Side-chain replacements in a minibinder for a Tropicimonas acetyltransferase

The surface this binder covers, on a putative acetyltransferase from Tropicimonas, comprises one face of a helix, a short strand and the neighboring loops. The 93-residue binder meets it mainly with its second and third helices. All structures and outcomes here are computed, and none comes from an assay.

Target sequence: MSAAQIRRGDPREPGATALLRASQEIMHASSPPEARNYLPIDKLVAPEIHFFVAEVGEDAQGCVALAERDGYGEVKSMFVRADMRGSGLAAELLAHVEQEARQLGFPLMLLETGTELKAALRFYERSGYAYRGAFGDYTPTPWSLYMEKAL

Starting binder: GPYDLANGNPEAVRMLREFILRAVDAHADDPERLAQALGRHIYDTYLRGLKESGRLSYEDFLAEVREAIRAARSPEEVAERILALVERKLRSA

Co-folded model of the target and the binder:
Amino acid sequence: MSAAQIRRGDPREPGATALLRASQEIMHASSPPEARNYLPIDKLVAPEIHFFVAEVGEDAQGCVALAERDGYGEVKSMFVRADMRGSGLAAELLAHVEQEARQLGFPLMLLETGTELKAALRFYERSGYAYRGAFGDYTPTPWSLYMEKAL
Amino acid sequence: GPYDLANGNPEAVRMLREFILRAVDAHADDPERLAQALGRHIYDTYLRGLKESGRLSYEDFLAEVREAIRAARSPEEVAERILALVERKLRSA
Repeated sequence: MSAAQIRRGDPREPGATALLRASQEIMHASSPPEARNYLPIDKLVAPEIHFFVAEVGEDAQGCVALAERDGYGEVKSMFVRADMRGSGLAAELLAHVEQEARQLGFPLMLLETGTELKAALRFYERSGYAYRGAFGDYTPTPWSLYMEKAL
Repeated sequence: GPYDLANGNPEAVRMLREFILRAVDAHADDPERLAQALGRHIYDTYLRGLKESGRLSYEDFLAEVREAIRAARSPEEVAERILALVERKLRSA
């Protein structure tokens, strides 16, 4: 239903950078430094990271990254501007990276999100994700929950 | 390390308590979601040895988490009951 077009992008594009900074500002206002698990822009440009931007016209309205990991894909940097929430844009972005992960041959998608982020947790549940324990290099903290979906 | 509840590591206890309190704050309106979030995280992270040895099933652990939530009268009591539950599982291993 969203009028947005999703495309592969570079996190250094001004629109993408603005989205990432907005997401980081929200996280910084609500969590201590050790609970901030986002990838900085210089890590989002790594070759194992696939970054996508959703645009309405030329206006960037959301983003998401797929990180290639050892045996699974990881959702990173999912963000949708507040006025686009409820529009279905987050679901479109998630479906996009899930398709990318399937095409790369990953059997599983994993993610970390904030323990108190009710809307995000319910969104991932509706999208078929189930709770699980910490994965990869994550050390459990009070601020993080982890979820997975078979692809 | 931060997961060493069996040795009474105060940091591990504090981190798990804080996790439980934050989860209760976020999910108090849905006890079943609270149980699933707490149960899976704790089982996979803090009870890994029991999980991997097959000495405690997730379903049995989840049932006890549900009971701890049901019996508690405050967020603090949820944390107290779940910490006690986890410590009992680790000591009986």

Each trial alters the parent, meaning the best design so far. Replacements are always in the binder.

Trial 1. Arg40, in the third helix, lies against the target's Tyr131 and Arg132. In what direction, if any, would R40L move binding?

Prediction: Downward. The variant has no reliable placement on the target. Leucine may lack the reach and polar tip that suit this site.

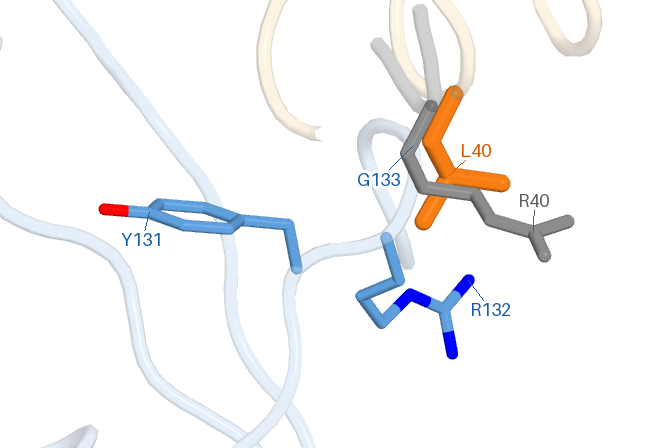
R40L beside target Tyr131, Arg132 and Gly133, with the old side chain gray, the new one orange and target residues blue. Here and below, any dashes link polar atoms that lie close in one sampled model; a bond that most other predictions lack is treated as absent in the text.

Trial 2. Tyr3, in the first helix, has no steady contact, while Phe19, in the second, touches the target's Thr115, Pro142 and Leu145. Is Y3N+F19Q worth pursuing?

Prediction: No, it binds worse, and its position is uncertain. Polar glutamine plausibly suits this largely nonpolar patch poorly, but either replacement could be responsible.

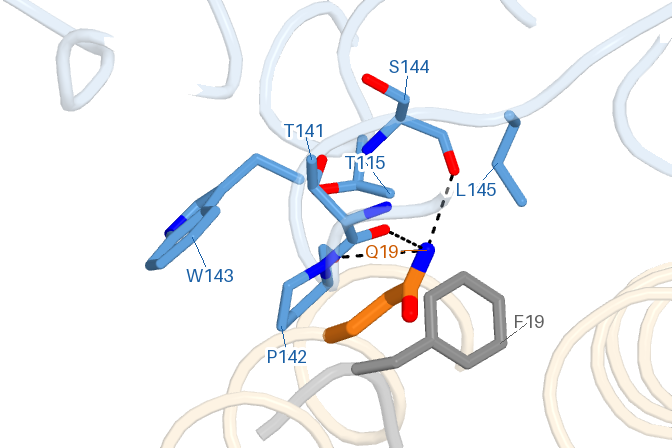
F19Q with target Thr115, Pro142 and Leu145.

Trial 3. Ala37, in the third helix, rests on the target's Tyr131 and Leu145. Should I prioritize A37G?

Prediction: No, binding falls, and no dependable complex emerges. Glycine removes the contacting methyl group and may also loosen the helix.

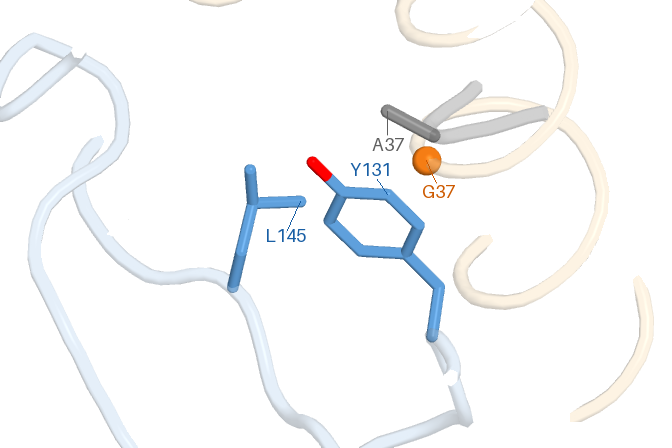
A37G with target Tyr131 and Leu145.

Trial 4. Phe19 meets the target's Thr115, Pro142 and Leu145, and Asp44, in the third helix, hydrogen-bonds to the backbone of target Gly133. Where does F19W+D44E land relative to the parent?

Prediction: Below it, with no trustworthy pose. Tryptophan may crowd its site, or the longer glutamate may overshoot the backbone; the trial cannot separate them.

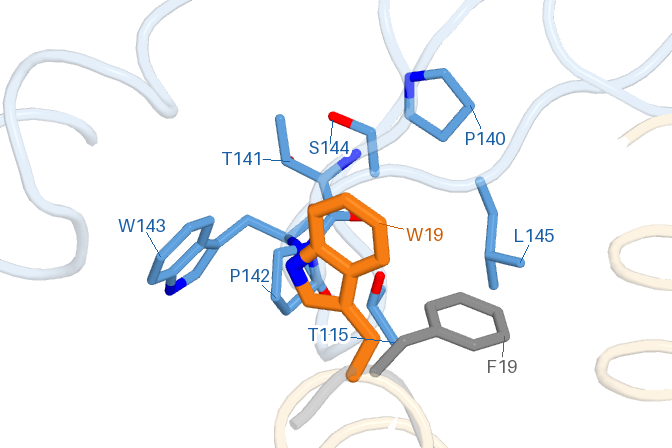
F19W superposed near target Thr115, Pro142 and Leu145.

Trial 5. His41, in the third helix, touches the target's Tyr146. Which way, if any, would H41V move binding?

Prediction: Upward. Val41 touches target Pro142 instead, while the binder's Ala37 loses Leu145 and its Asp44 loses close packing with Gly133. A compact nonpolar side chain may sit better beside the proline. The H41V variant becomes the parent.

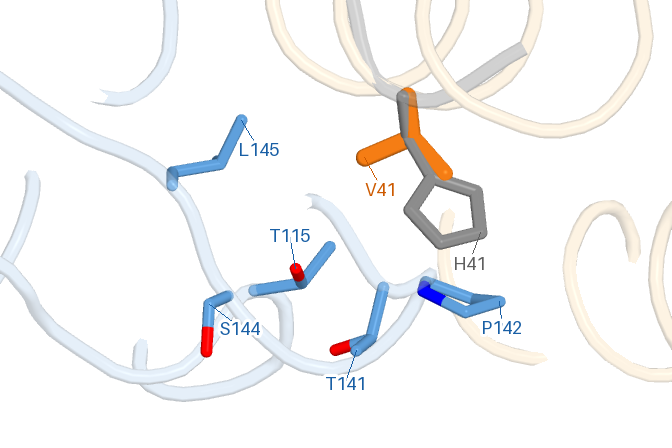
H41V superposed near target Thr115, Pro142 and Leu145.

Trial 6. In this parent, Tyr3 leans on the target's Pro142. Is Y3S worth pursuing?

Prediction: No, it binds worse, and its placement becomes unreliable. The ring's contact with the proline may matter in this particular parent.

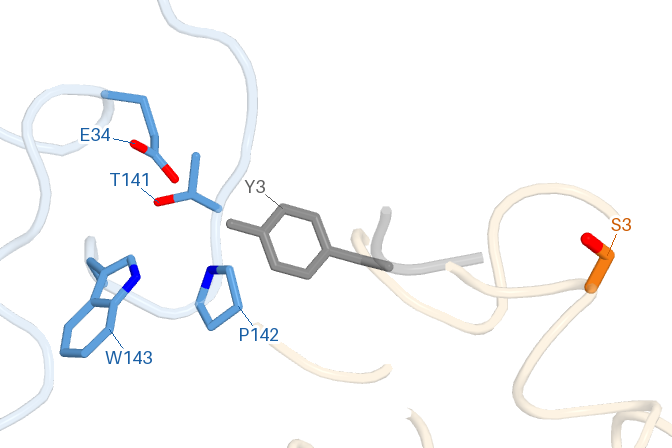
Y3S superposed near target Thr141, Pro142 and Trp143.

Trial 7. Tyr3 touches target Pro142. Arg33, in the third helix, lies along the target's Leu121, Arg122 and Glu125, forming a salt bridge with the glutamate despite Arg122's like charge. Should I prioritize Y3K+R33Q?

Prediction: No, binding falls. Lys3 finds no steady partner and Gln33 only rests against Glu125, although the binder's Met15 gains contact with Pro142. Losing the salt bridge, the ring or both may outweigh any relief from repulsion.

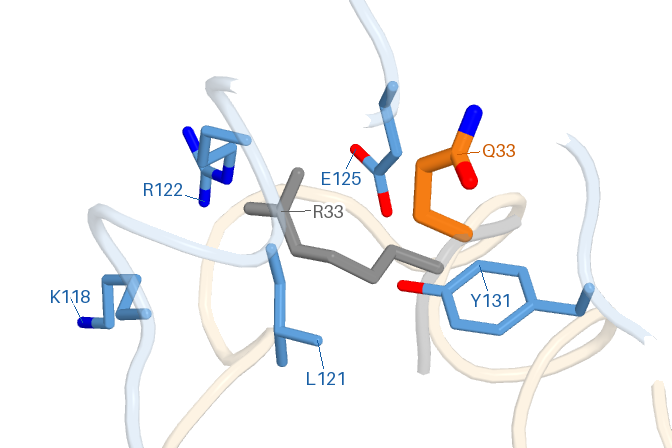
R33Q with target Leu121, Arg122 and Glu125.

Trial 8. Asp29, in the loop between the second and third helices, forms a salt bridge with target Arg122. Where does D29N land relative to the parent?

Prediction: Below it. Asn29 holds no steady contact. Since the two side chains are similar in shape, the negative charge is probably what counts.

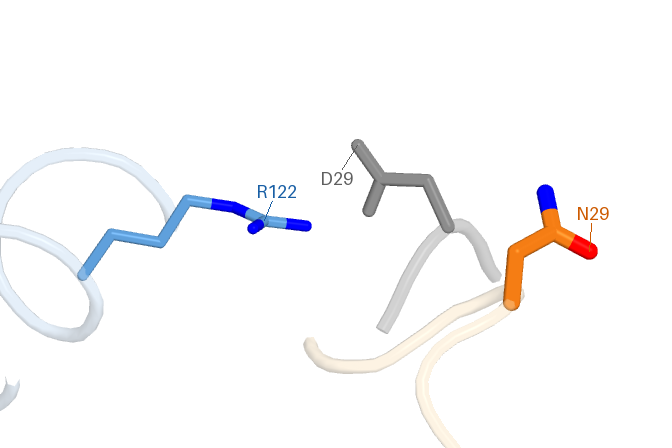
D29N with target Arg122.

Trial 9. Phe19 now touches the target's Thr115 and Pro142. In what direction, if any, would F19Y move binding?

Prediction: Sharply downward, leaving the pose uncertain. The only addition is a hydroxyl, which may lack room or a hydrogen-bonding partner.

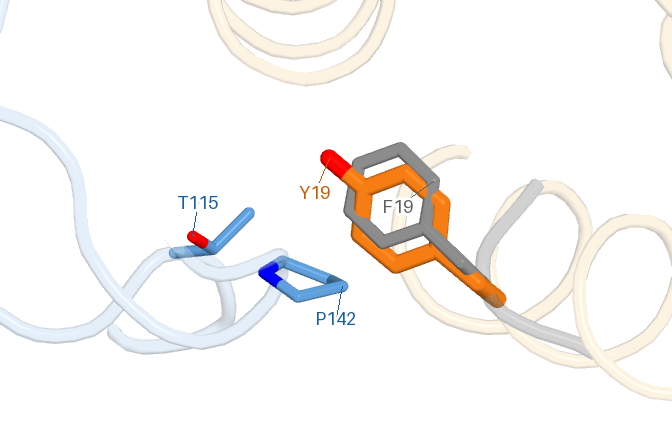
F19Y superposed near target Thr115 and Pro142.

Trial 10. His27, in the second helix, hydrogen-bonds to the backbone of target Thr115 and touches Lys118. Thr45, in the third, meets the target's Pro140 and Thr141. Is H27F+T45N worth pursuing?

Prediction: Yes, it binds far better. Phe27 settles against the target's Leu121, Tyr131 and Leu145, while Asn45 touches Gly133 and Pro140 and hydrogen-bonds to the backbone of Ala134. The binder's Met15 and Asp44 also regain packing with Pro142 and Gly133, respectively. A ring in a hydrophobic patch and an amide against exposed backbone could both help, so neither gets sole credit. Both pass into the new parent.

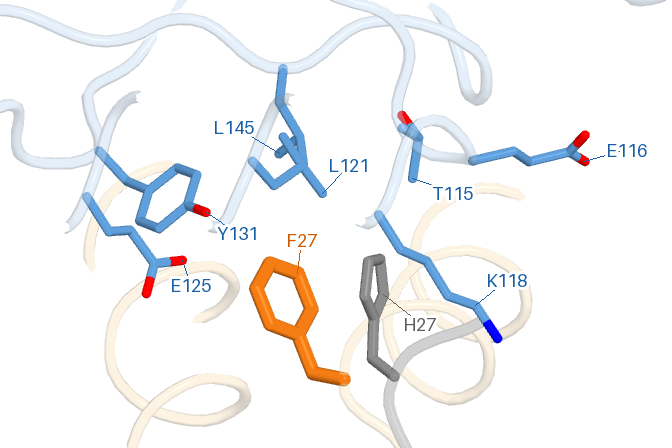
H27F with target Thr115, Lys118, Leu121, Tyr131 and Leu145.

Trial 11. Neither Ala6, in the first helix, nor Arg48, in the third, steadily touches the target. Should I prioritize A6L+R48P?

Prediction: No particular reason; binding is about unchanged. Leu6 and Pro48 also stay off the target, which may explain why even a helix-disrupting proline is tolerated. The parent is kept.

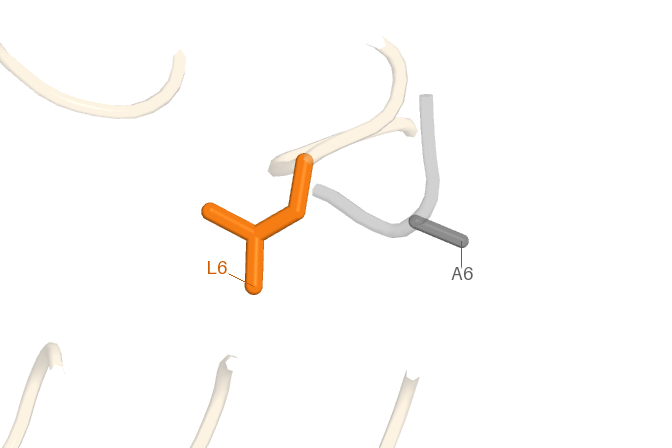
A6L, with no target residue near enough to draw.

Trial 12. Tyr3 now touches target Pro140 and hydrogen-bonds to its backbone, while Asp30, in a binder loop, has no steady contact. Where does Y3S+D30S land relative to the parent?

Prediction: Above it. Neither serine steadily touches the target, so the contacts do not explain the gain. Y3S alone lowered predicted binding in trial 6, but both the parent and the accompanying replacement differ here. This variant becomes the parent.

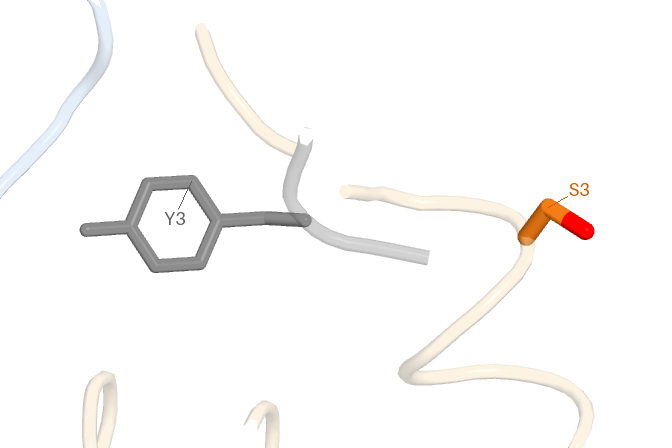
Y3S superposed, with no target residue near enough to draw.

Trial 13. Phe27 sits against the target's Leu121, Tyr131 and Leu145. Which way, if any, would F27W move binding?

Prediction: Steeply downward. Trp27 keeps those partners and hydrogen-bonds to Glu125, and the binder's Arg22 reaches Thr115. However, the binder's Asp25 loses its salt bridge to Lys118, its Ala26 leaves Thr115, and its Arg33 no longer lies against Glu125. The larger ring probably displaces its neighbors.

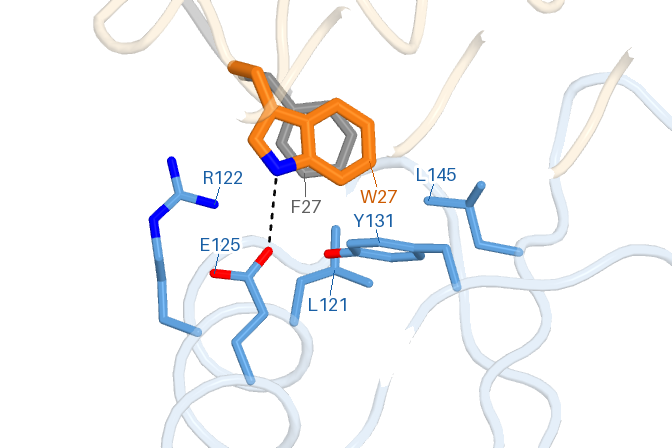
F27W with target Leu121, Glu125, Tyr131 and Leu145.

Trial 14. Phe19 touches the target's Pro142 and Leu145, while Asn45 meets Gly133 and Pro140 and hydrogen-bonds to the backbone of Ala134. Is F19Y+N45Q worth pursuing?

Prediction: No, it binds far worse. Both new residues keep the same partners, so contacts alone offer no explanation. Trial 9 makes the tyrosine the likelier cause, although glutamine may contribute.

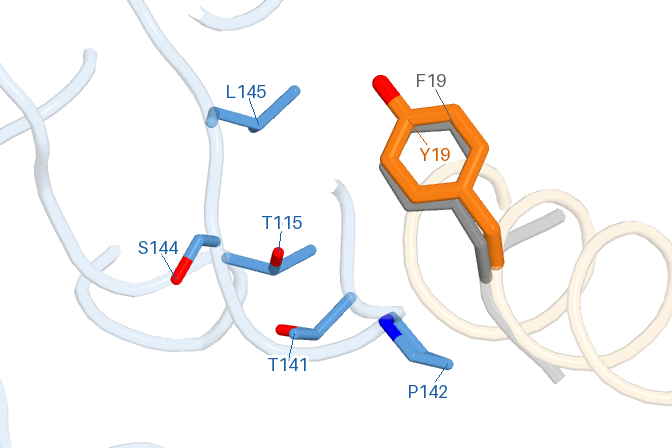
F19Y with target Thr115, Pro142 and Leu145.

Trial 15. Arg22, in the second helix, forms a salt bridge with target Glu116 and lies along Pro142 and Trp143. Phe27 meets the target's Leu121, Tyr131 and Leu145. Should I prioritize R22T+F27M?

Prediction: No, binding falls. Thr22 touches Thr115 and Glu116 without a salt bridge, and Met27 retains only Tyr131. The binder's Asp25 and Ala26 also lose Lys118 and Thr115, respectively. Lost charge pairing and a less well filled hydrophobic patch may both contribute.

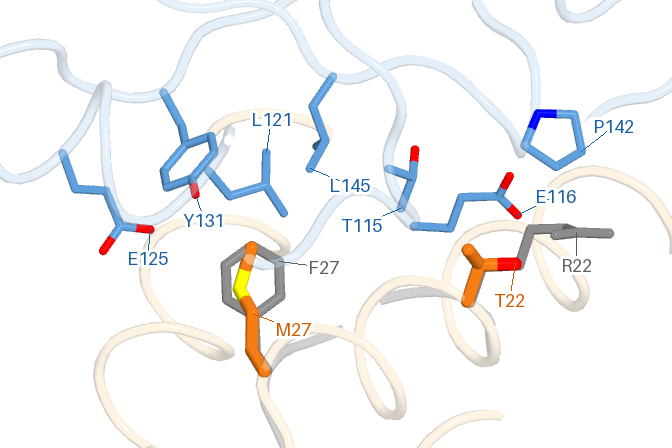
R22T+F27M with target Thr115, Glu116, Leu121, Tyr131, Pro142 and Leu145.

The best design overall comes from trial 12 and carries Y3S+H27F+D30S+H41V+T45N. It is predicted to bind far better than the starting design, with a confidently modelled interface.

Final binder: GPSDLANGNPEAVRMLREFILRAVDAFADSPERLAQALGRVIYDNYLRGLKESGRLSYEDFLAEVREAIRAARSPEEVAERILALVERKLRSA

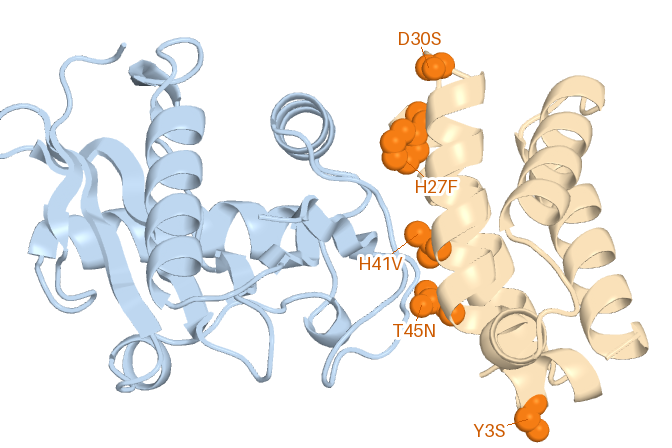
The final complex, with the target pale blue, the binder pale orange and side chains that differ from the start as orange spheres.

For this target, the predictions favor a closely fitted nonpolar center: binder Phe19 against the target's Pro142 and Leu145, Phe27 against Leu121, Tyr131 and Leu145, and Ala37 against Tyr131. They prefer valine to histidine at binder position 41, although it has no steady contact in the final model.

Around that center, the favored design pairs binder Arg22 with target Glu116, Asp25 with Lys118, Asp29 with Arg122 and Arg33 with Glu125; only Asp29 is tested alone. The binder's long Arg40 covers Tyr131 and Arg132, and its short, polar Asp44 and Asn45 hydrogen-bond to the backbone of Gly133 and Ala134.

The predictions argue against tyrosine at binder position 19, tryptophan at 27, a neutral amide at 29, glycine at 37 and leucine at 40. Every variant that replaces Phe19 or Phe27 fares worse, even when the new residue reaches the same partners.